Fitting a helical minibinder to a DUF4406 protein

A phenylalanine on the last helix of the target, a DUF4406 domain-containing protein from Bacteroidales, stood out in the binding site. Beside it lay a largely nonpolar strand and loops carrying charged and polar side chains. A 78-residue minibinder met this surface with its second and third helices.

Target sequence: MKKVYISLPISGQNLDDVRKRIQETSELLKAKGYIPVSPLEVQTDLNAPYSELMGNDIKALLECDAIILLDGWENSKGCRLEKYAASLYHKPVFINEFIYSI

Starting binder sequence: SIKEHLEEVIREAKEALDRFDPKDEESEKALDSAKWAAEVALSFLENISEENFEKIRDSFDELKEQLKDILEEIRRRQ

Folding the sequences together gives this model.
Amino acid sequence: MKKVYISLPISGQNLDDVRKRIQETSELLKAKGYIPVSPLEVQTDLNAPYSELMGNDIKALLECDAIILLDGWENSKGCRLEKYAASLYHKPVFINEFIYSI
Amino acid sequence: SIKEHLEEVIREAKEALDRFDPKDEESEKALDSAKWAAEVALSFLENISEENFEKIRDSFDELKEQLKDILEEIRRRQ
């Protein structure tokens, strides 16, 4: 069963809105038979330094089969880093518009 | 149309991917990922209107380049 990493802007965002976006995307992925991977649920401490948060996210991404980039990713350093990492390791890079085609 | 041309290019790439016999686990994973990406891209293109396609056309460039890179890598190993 394929694991899909959910990439979205988090820094400077309302955390409740981030959680809602992750939940909505996760439900769509689950309905398609995929395992969603949340950049927040892989963290043990959301107040950890950015280097630790980003390191945990990259680790989780590299253990996934693909990445889906949600709206706003183009202006997020974290999302752009995750996209680049996925590309280097030949993991499909999907944009949010593809969610119903996956 | 540009959309129809892209469908043809991606379909041809997928057919080429189907002919490879991967020799190691890394190549097998890359091939499986490329086939999945191509299938998703074809499904998306078949269901999107020309008007909506133009709005997201630039976002396809990354997926298209990824397929191209994987194909070249696999061909070098043959």
């Amino acid at each position: 069963m394929k694991k899909v990493y959910i990439s979205l802007p988090i820094s400077g965002q309302n955390l409740d809105d981030v959680r809602k976006r992750i939940q909505e995307t996760s439900e769509l992925l689950k309905a398609k038979g995929y395992i969603p991977v949340s950049p927040l649920e892989v963290q043990t401490d959301l107040n950890a330094p950015y280097s630790e948060l980003m390191g945990n996210d990259i680790k989780a991404l590299l253990e996934c089969d693909a990445i889906i980039l949600l709206d706003g990713w183009e202006n997020s350093k974290g999302c752009r880093l995750e996209k680049y990492a996925a590309s280097l390791y030949h993991k499909p890079v999907f944009i949010n518009e593809f969610i119903y085609s996956i | 149309s540009i959309k129809e041309h892209l469908e043809e290019v991606i379909r041809e790439a997928k057919e080429a991917l189907d002919r490879f016999d991967p020799k190691d686990e890394e190549s097998e994973k890359a091939l499986d990922s490329a086939k999945w990406a191509a299938e998703v891209a074809l499904s998306f293109l078949e269901n999107i209107s020309e008007e909506n396609f133009e709005k997201i056309r630039d976002s396809f460039d990354e997926l298209k380049e990824q397929l191209k890179d994987i194909l070249e890598e696999i061909r070098r190993r043959q």

All structures and outcomes here were computed rather than measured, and real binding may differ. Each trial mutated the best design so far, called the incumbent, and was judged against it. Mutations were carried forward only where stated. Target residues are labelled as such, and all others belong to the binder.

Trial 1. W36F+A37Y+F44Y changed helix 2, where W36 lay against target K2, Y34, D65, A66 and F94, A37 touched target P92, and F44 met target E97, F98 and S101. The variant was predicted to bind less tightly than the incumbent. F36 gained target P92 but lost target D65 and A66, and V40 lost target F98 and S101. Y37 and Y44 formed hydrogen bonds to the target backbone at V93 and E97, respectively. The lost packing may have outweighed these bonds, although no single mutation could be blamed.

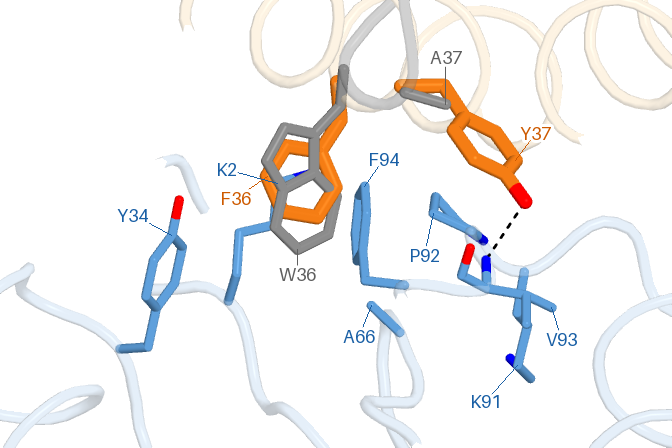
W36F and A37Y near target K2, Y34, P92 and F94, with old side chains in gray, new ones in orange and target residues in blue. Dashes in these pictures mark polar contacts in a single prediction; the text counts only contacts that most of the models share.

Trial 2. K68E reversed the charge of a helix 3 residue that had no lasting contact with the target. The bottom line was no appreciable change in predicted binding. The glutamate also stayed clear of the target, suggesting that charge mattered little here.

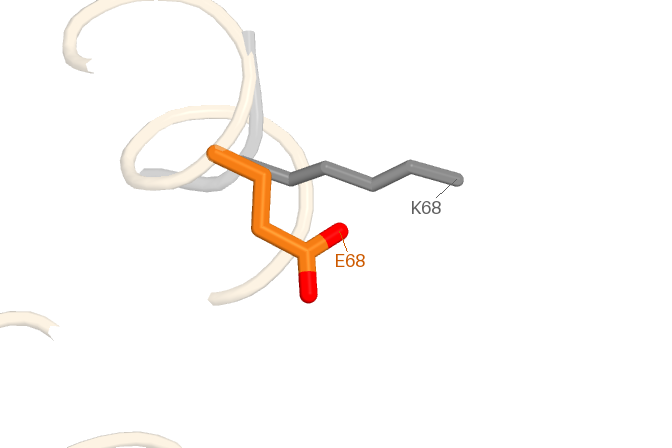
K68E, with no target residue close enough to be drawn.

Trial 3. S33Q+A37Y+V40L enlarged three side chains on helix 2. S33 and A37 had rested on target P92, and V40 on target F94, F98, S101 and I102. The computed verdict was an impaired binder. The variant could not be placed reliably on the target, so crowding by the added bulk was only a possible explanation.

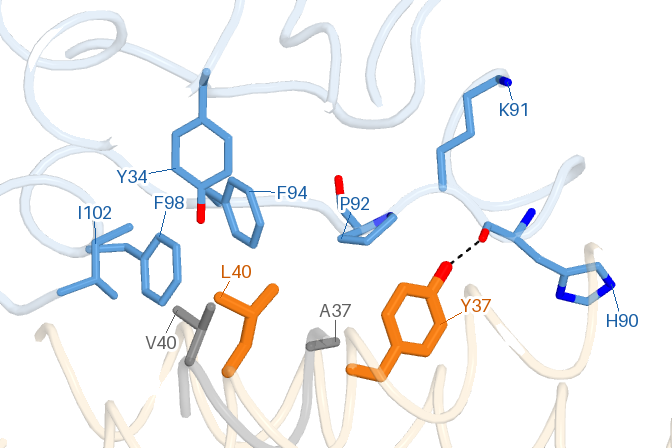
V40L and A37Y beside target P92, F94, F98 and I102.

Trial 4. E62A removed a helix 3 carboxylate that formed a salt bridge with target K83. For this mutation, the binding prediction was neutral. A62 made no steady contact, while W36 gained one with target P92. The bridge appeared dispensable, as is common for ion pairs that compete with water.

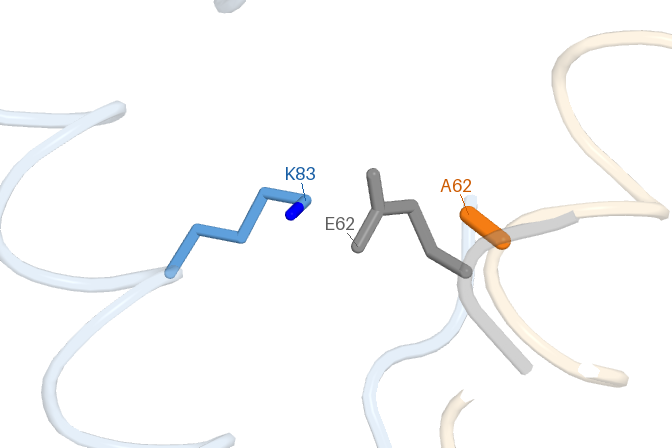
E62A beside target K83.

Trial 5. W36F+A38G+F44Y altered the helix 2 tryptophan beside target K2, Y34 and F94, an alanine with no steady target partner, and the phenylalanine beside target E97, F98 and S101. It yielded a binder expected to grip less firmly than the incumbent. No dependable binding arrangement emerged. The smaller ring at position 36 or glycine's tendency to destabilize helices might have contributed, but the effects were not separated.

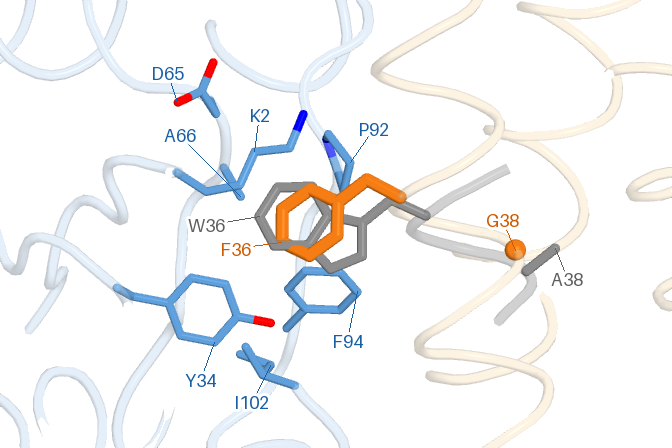
W36F and A38G with target K2, Y34, D65, A66 and F94.

Trial 6. D18S+W36F+A37R changed a helix 1 aspartate outside the interface, the tryptophan that reached from target K2 to F94, and the alanine on target P92. The upshot was much poorer predicted binding. The modelled complex was too uncertain to supply contacts. A charged arginine would plausibly suit the nonpolar proline badly, though it was never tested alone.

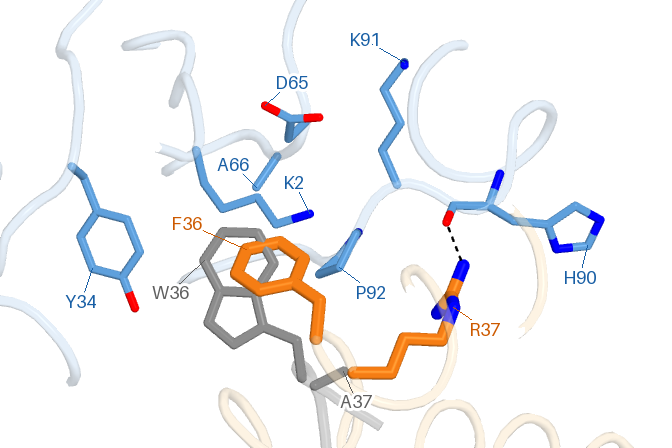
W36F and A37R near target K2, Y34, H90, K91 and P92.

Trial 7. F60I replaced a helix 3 aromatic ring, which leaned on target F98, with a smaller branched side chain. The variant was judged an improved binder in the prediction and became the incumbent. I60 still touched target F98, so its contacts did not explain the gain. Isoleucine may simply have fitted more comfortably between that ring and the binder's own helices.

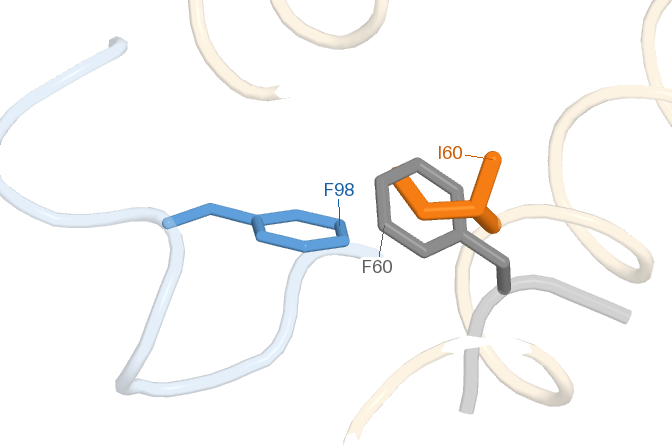
F60I beside target F98.

Trial 8. V40Q put an amide on helix 2 where valine touched target F94, S101 and I102 in the new incumbent. The predicted effect on binding was strongly unfavorable. Q40 kept only target I102. Although A37 gained target F94, W36 lost target D65 and I102, and E73 lost a hydrogen bond to target H90. A long polar side chain probably matched this mostly hydrophobic patch poorly, since burying an amide without partners is costly.

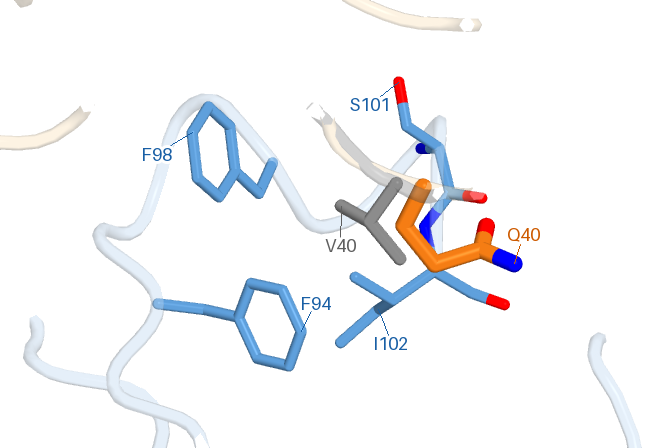
V40Q among target F94, F98, S101 and I102.

Trial 9. W36F, now alone, shrank the ring system that spanned target K2, Y34, D65, A66, F94 and I102. The resulting binder was predicted to hold the target less firmly. F36 retained target K2 and Y34 and picked up target P92, but gave up the rest. S33 also lost target P92, and E73 its packing against target H90. The broad indole seemed necessary to cover this surface, which may partly explain trials 1, 5 and 6.

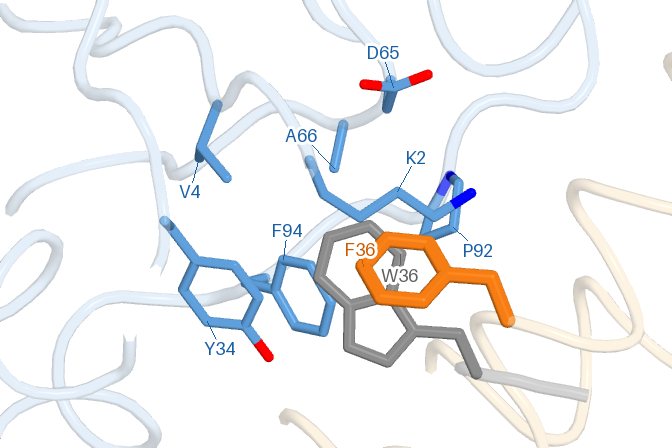
W36F with target K2, Y34, D65, A66, P92 and F94.

Trial 10. S59V exchanged a helix 3 serine lying against target I95 for a nonpolar residue. The modelled complex was about as tight as the incumbent's. V59 reached both target I95 and F98, but Q66 lost its hydrogen bond to the backbone of target V93. The gain and the loss may have cancelled.

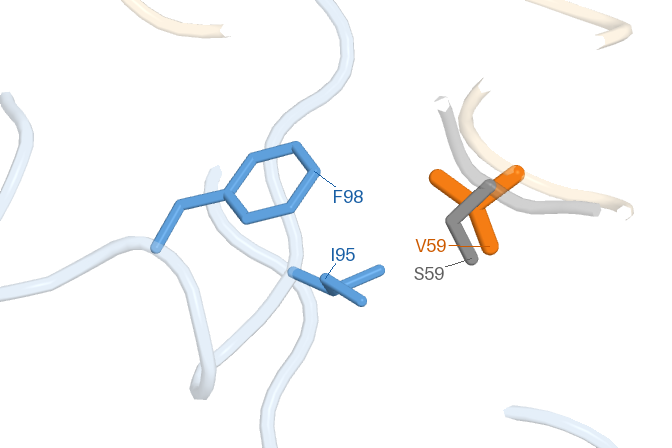
S59V beside target I95 and F98.

Trial 11. Q66R replaced the helix 3 glutamine that hydrogen-bonded to the backbone of target K91 and V93. The net result was poorer predicted binding. R66 made neither bond and lay against target S87 instead. Glutamine's amide can both donate and accept hydrogen bonds, and it probably matched this backbone better than the longer arginine, whose side chain only donates.

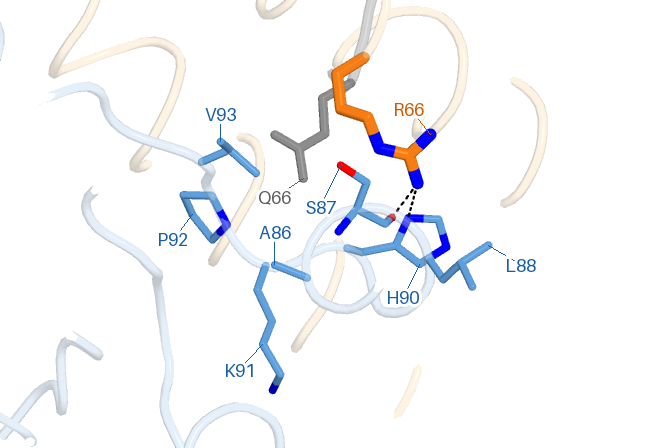
Q66R near target S87, K91, P92 and V93.

Trial 12. D32Y substituted an aromatic ring for the helix 2 aspartate that formed a salt bridge with target K2. The computed verdict was a severely impaired binder. Y32 found no stable partner, and E73 lost its hydrogen bond and packing with target H90. The missing bridge, the ring's bulk or the disturbance further along the interface could each have contributed.

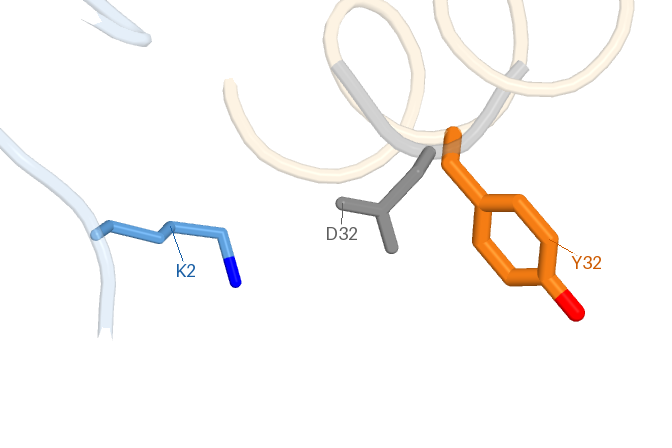
D32Y beside target K2.

Trial 13. S43Q+I60Y+E62D changed a helix 2 serine that grazed target S101, together with the helix 3 partners of target F98 and K83. Taken together, the mutations had a strongly unfavorable effect on predicted binding. Q43 settled against target S101, Y60 stayed on target F98, D62 only brushed target K83, and W36 gained target P92. These contacts did not explain so large a decline. A bulky ring at position 60 was a reasonable suspect after trial 7, but was not isolated.

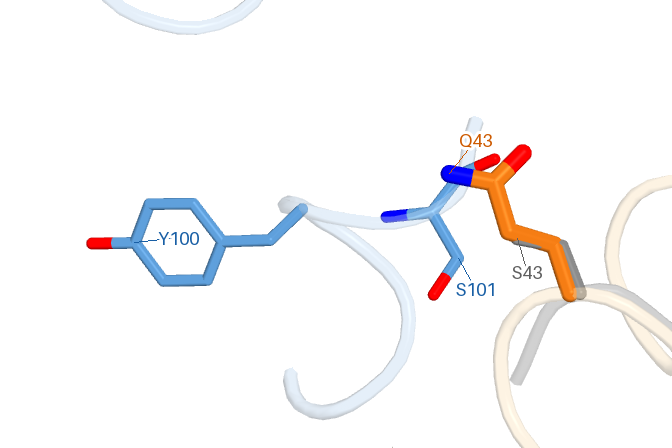
S43Q beside target Y100 and S101.

Trial 14. S43T added a methyl group to the serine at the fringe of target S101. It gave a binder expected to grip about as firmly as the incumbent. T43 made fuller contact with target S101, but extra packing at this edge apparently offered little.

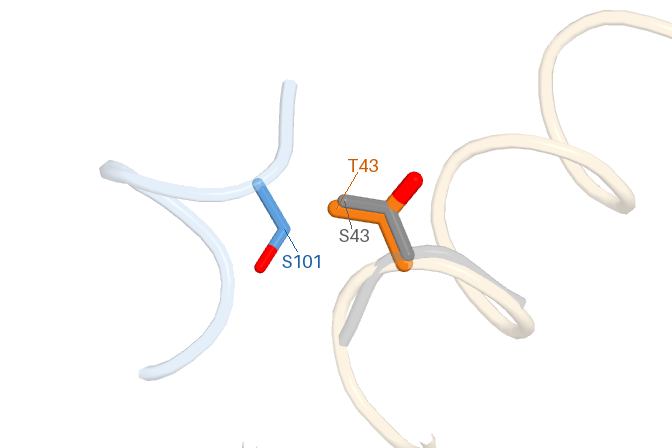
S43T beside target S101.

Trial 15. D32S replaced the aspartate paired with target K2 by a small, neutral residue. The variant was predicted to bind about as tightly as the incumbent. S32 hydrogen-bonded to target K2, W36 gained a hydrogen bond to target Y34, and F44 lost target S101. Set beside D32Y, this suggested that a compact polar partner for the lysine mattered more than a negative charge.

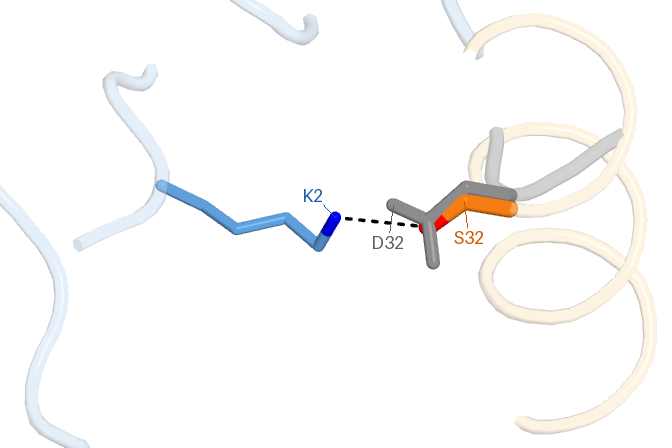
D32S beside target K2.

Trial 16. A37L extended the helix 2 alanine that touched target P92. The bottom line was greatly improved predicted binding, and the variant became the incumbent, retaining F60I. L37 bridged target P92 and F94, while S59 gained target F98 and Q66 packed against target V93. Contacts lapsed between W36 and target I102, F44 and target E97, and I56 and target I95. Leucine probably filled a hydrophobic space that alanine left open. Tyrosine had also reached target F94 in trial 1, but the accompanying mutations obscured its own effect.

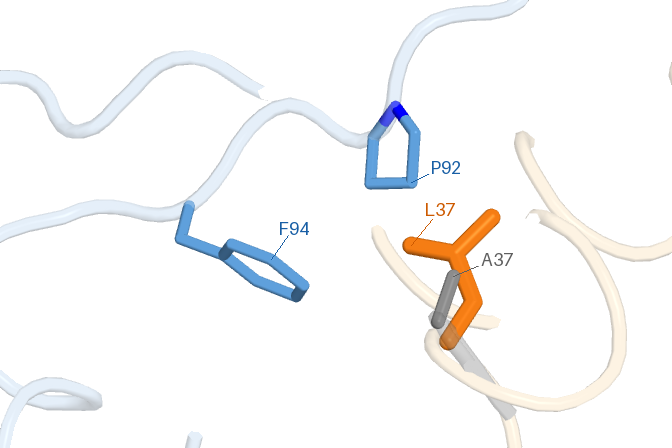
A37L beside target P92 and F94.

Trial 17. Q66H put an imidazole in place of the glutamine that now lay against target V93 and bonded to its backbone. Here the binding prediction was strongly unfavorable. The binder shifted, and H66 touched target H90, K91 and P92 without that backbone bond. S33 lost target P92, and W36 lost target D65 and A66. New hydrogen bonds from W36 to target Y34 and from S43 to the backbone of target S101 did not compensate, nor did F44 reaching target F94. Together with Q66R, this suggested that glutamine helped hold the binder in register.

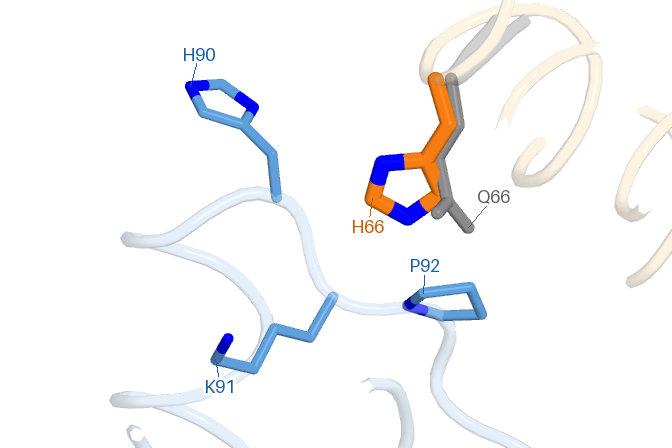
Q66H near target H90, K91 and P92, with the old binder laid onto the new pose.

Trial 18. S33Y+S43Y+F44W placed larger aromatic side chains along helix 2, where S33 met target P92, S43 skimmed target S101, and F44 touched target F98 and S101. The prediction marked this as a greatly impaired binder. Its position on the target was unresolved, leaving no contacts to interpret. The combined bulk may have kept the helix from seating.

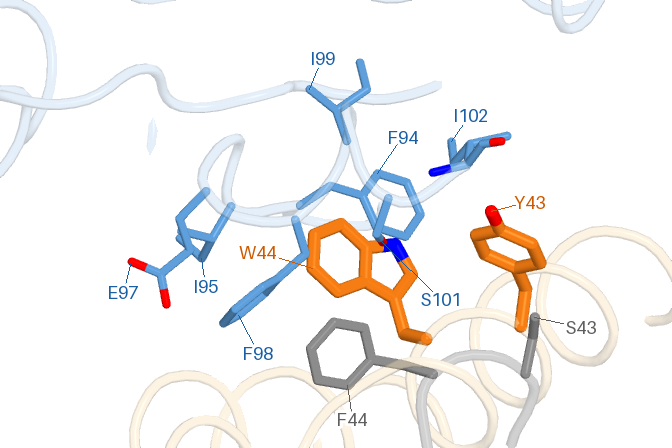
F44W and S43Y near target F94, E97, F98, S101 and I102.

Trial 19. F44Y+N52E+E62D added a hydroxyl to the ring against target F98 and S101 and changed two helix 3 residues that had no steady target contact in the incumbent. It yielded a binder predicted to grip more firmly, and all three mutations were kept. Y44 preserved the ring's contacts and added both packing and a hydrogen bond with target E97, whereas E52 and D62 stayed unengaged. Tyrosine was thus a plausible contributor, though never isolated. Its appearances in trials 1 and 5 had both been alongside W36F, which was unfavorable alone.

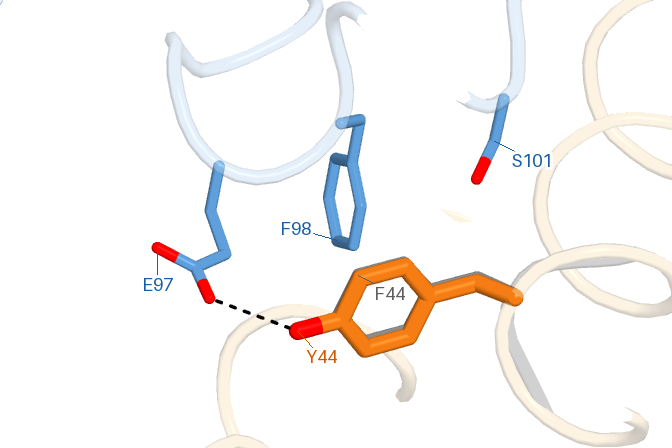
F44Y beside target E97, F98 and S101.

The best design overall came from trial 19 and carried A37L+F44Y+N52E+F60I+E62D. It was predicted to bind far better than the starting design, and its interface was modelled with confidence.

Final binder sequence: SIKEHLEEVIREAKEALDRFDPKDEESEKALDSAKWLAEVALSYLENISEEEFEKIRDSIDDLKEQLKDILEEIRRRQ

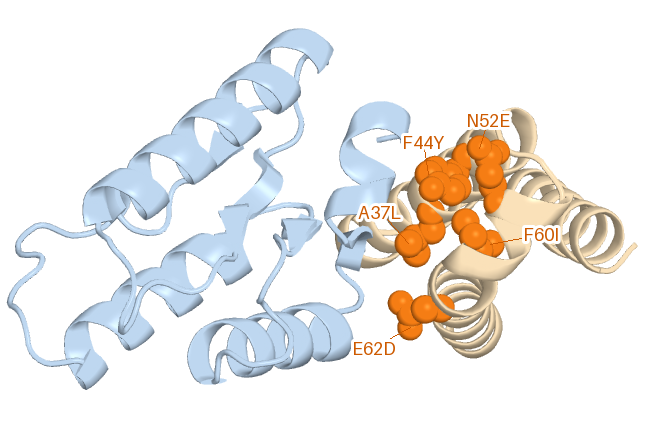
The whole final complex, with the target in pale blue, the binder in pale orange and the side chains that differ from the start as orange spheres.

The predictions favored a binder that covered target P92, F94 and F98 with nonpolar side chains of well-matched size. On helix 2, this meant a broad tryptophan at position 36, a leucine at 37 spanning target P92 and F94, and a compact valine at 40. On helix 3, isoleucine was preferred to phenylalanine at 60, joining I56, S59 and L63 around target F98.

Around that core, the predictions favored glutamine at binder position 66 to bond with the target backbone, and a small polar residue at 32, either aspartate or serine, to meet target K2. Tyrosine at 44 offered a hydrogen bond to target E97, though its support came only from a combined trial. Single substitutions at binder positions 43, 59, 62 and 68 made little predicted difference. The changes to avoid were a smaller ring at 36, a long polar side chain at 40, a bulky ring at 32, arginine or histidine at 66, and several bulky additions to helix 2 at once.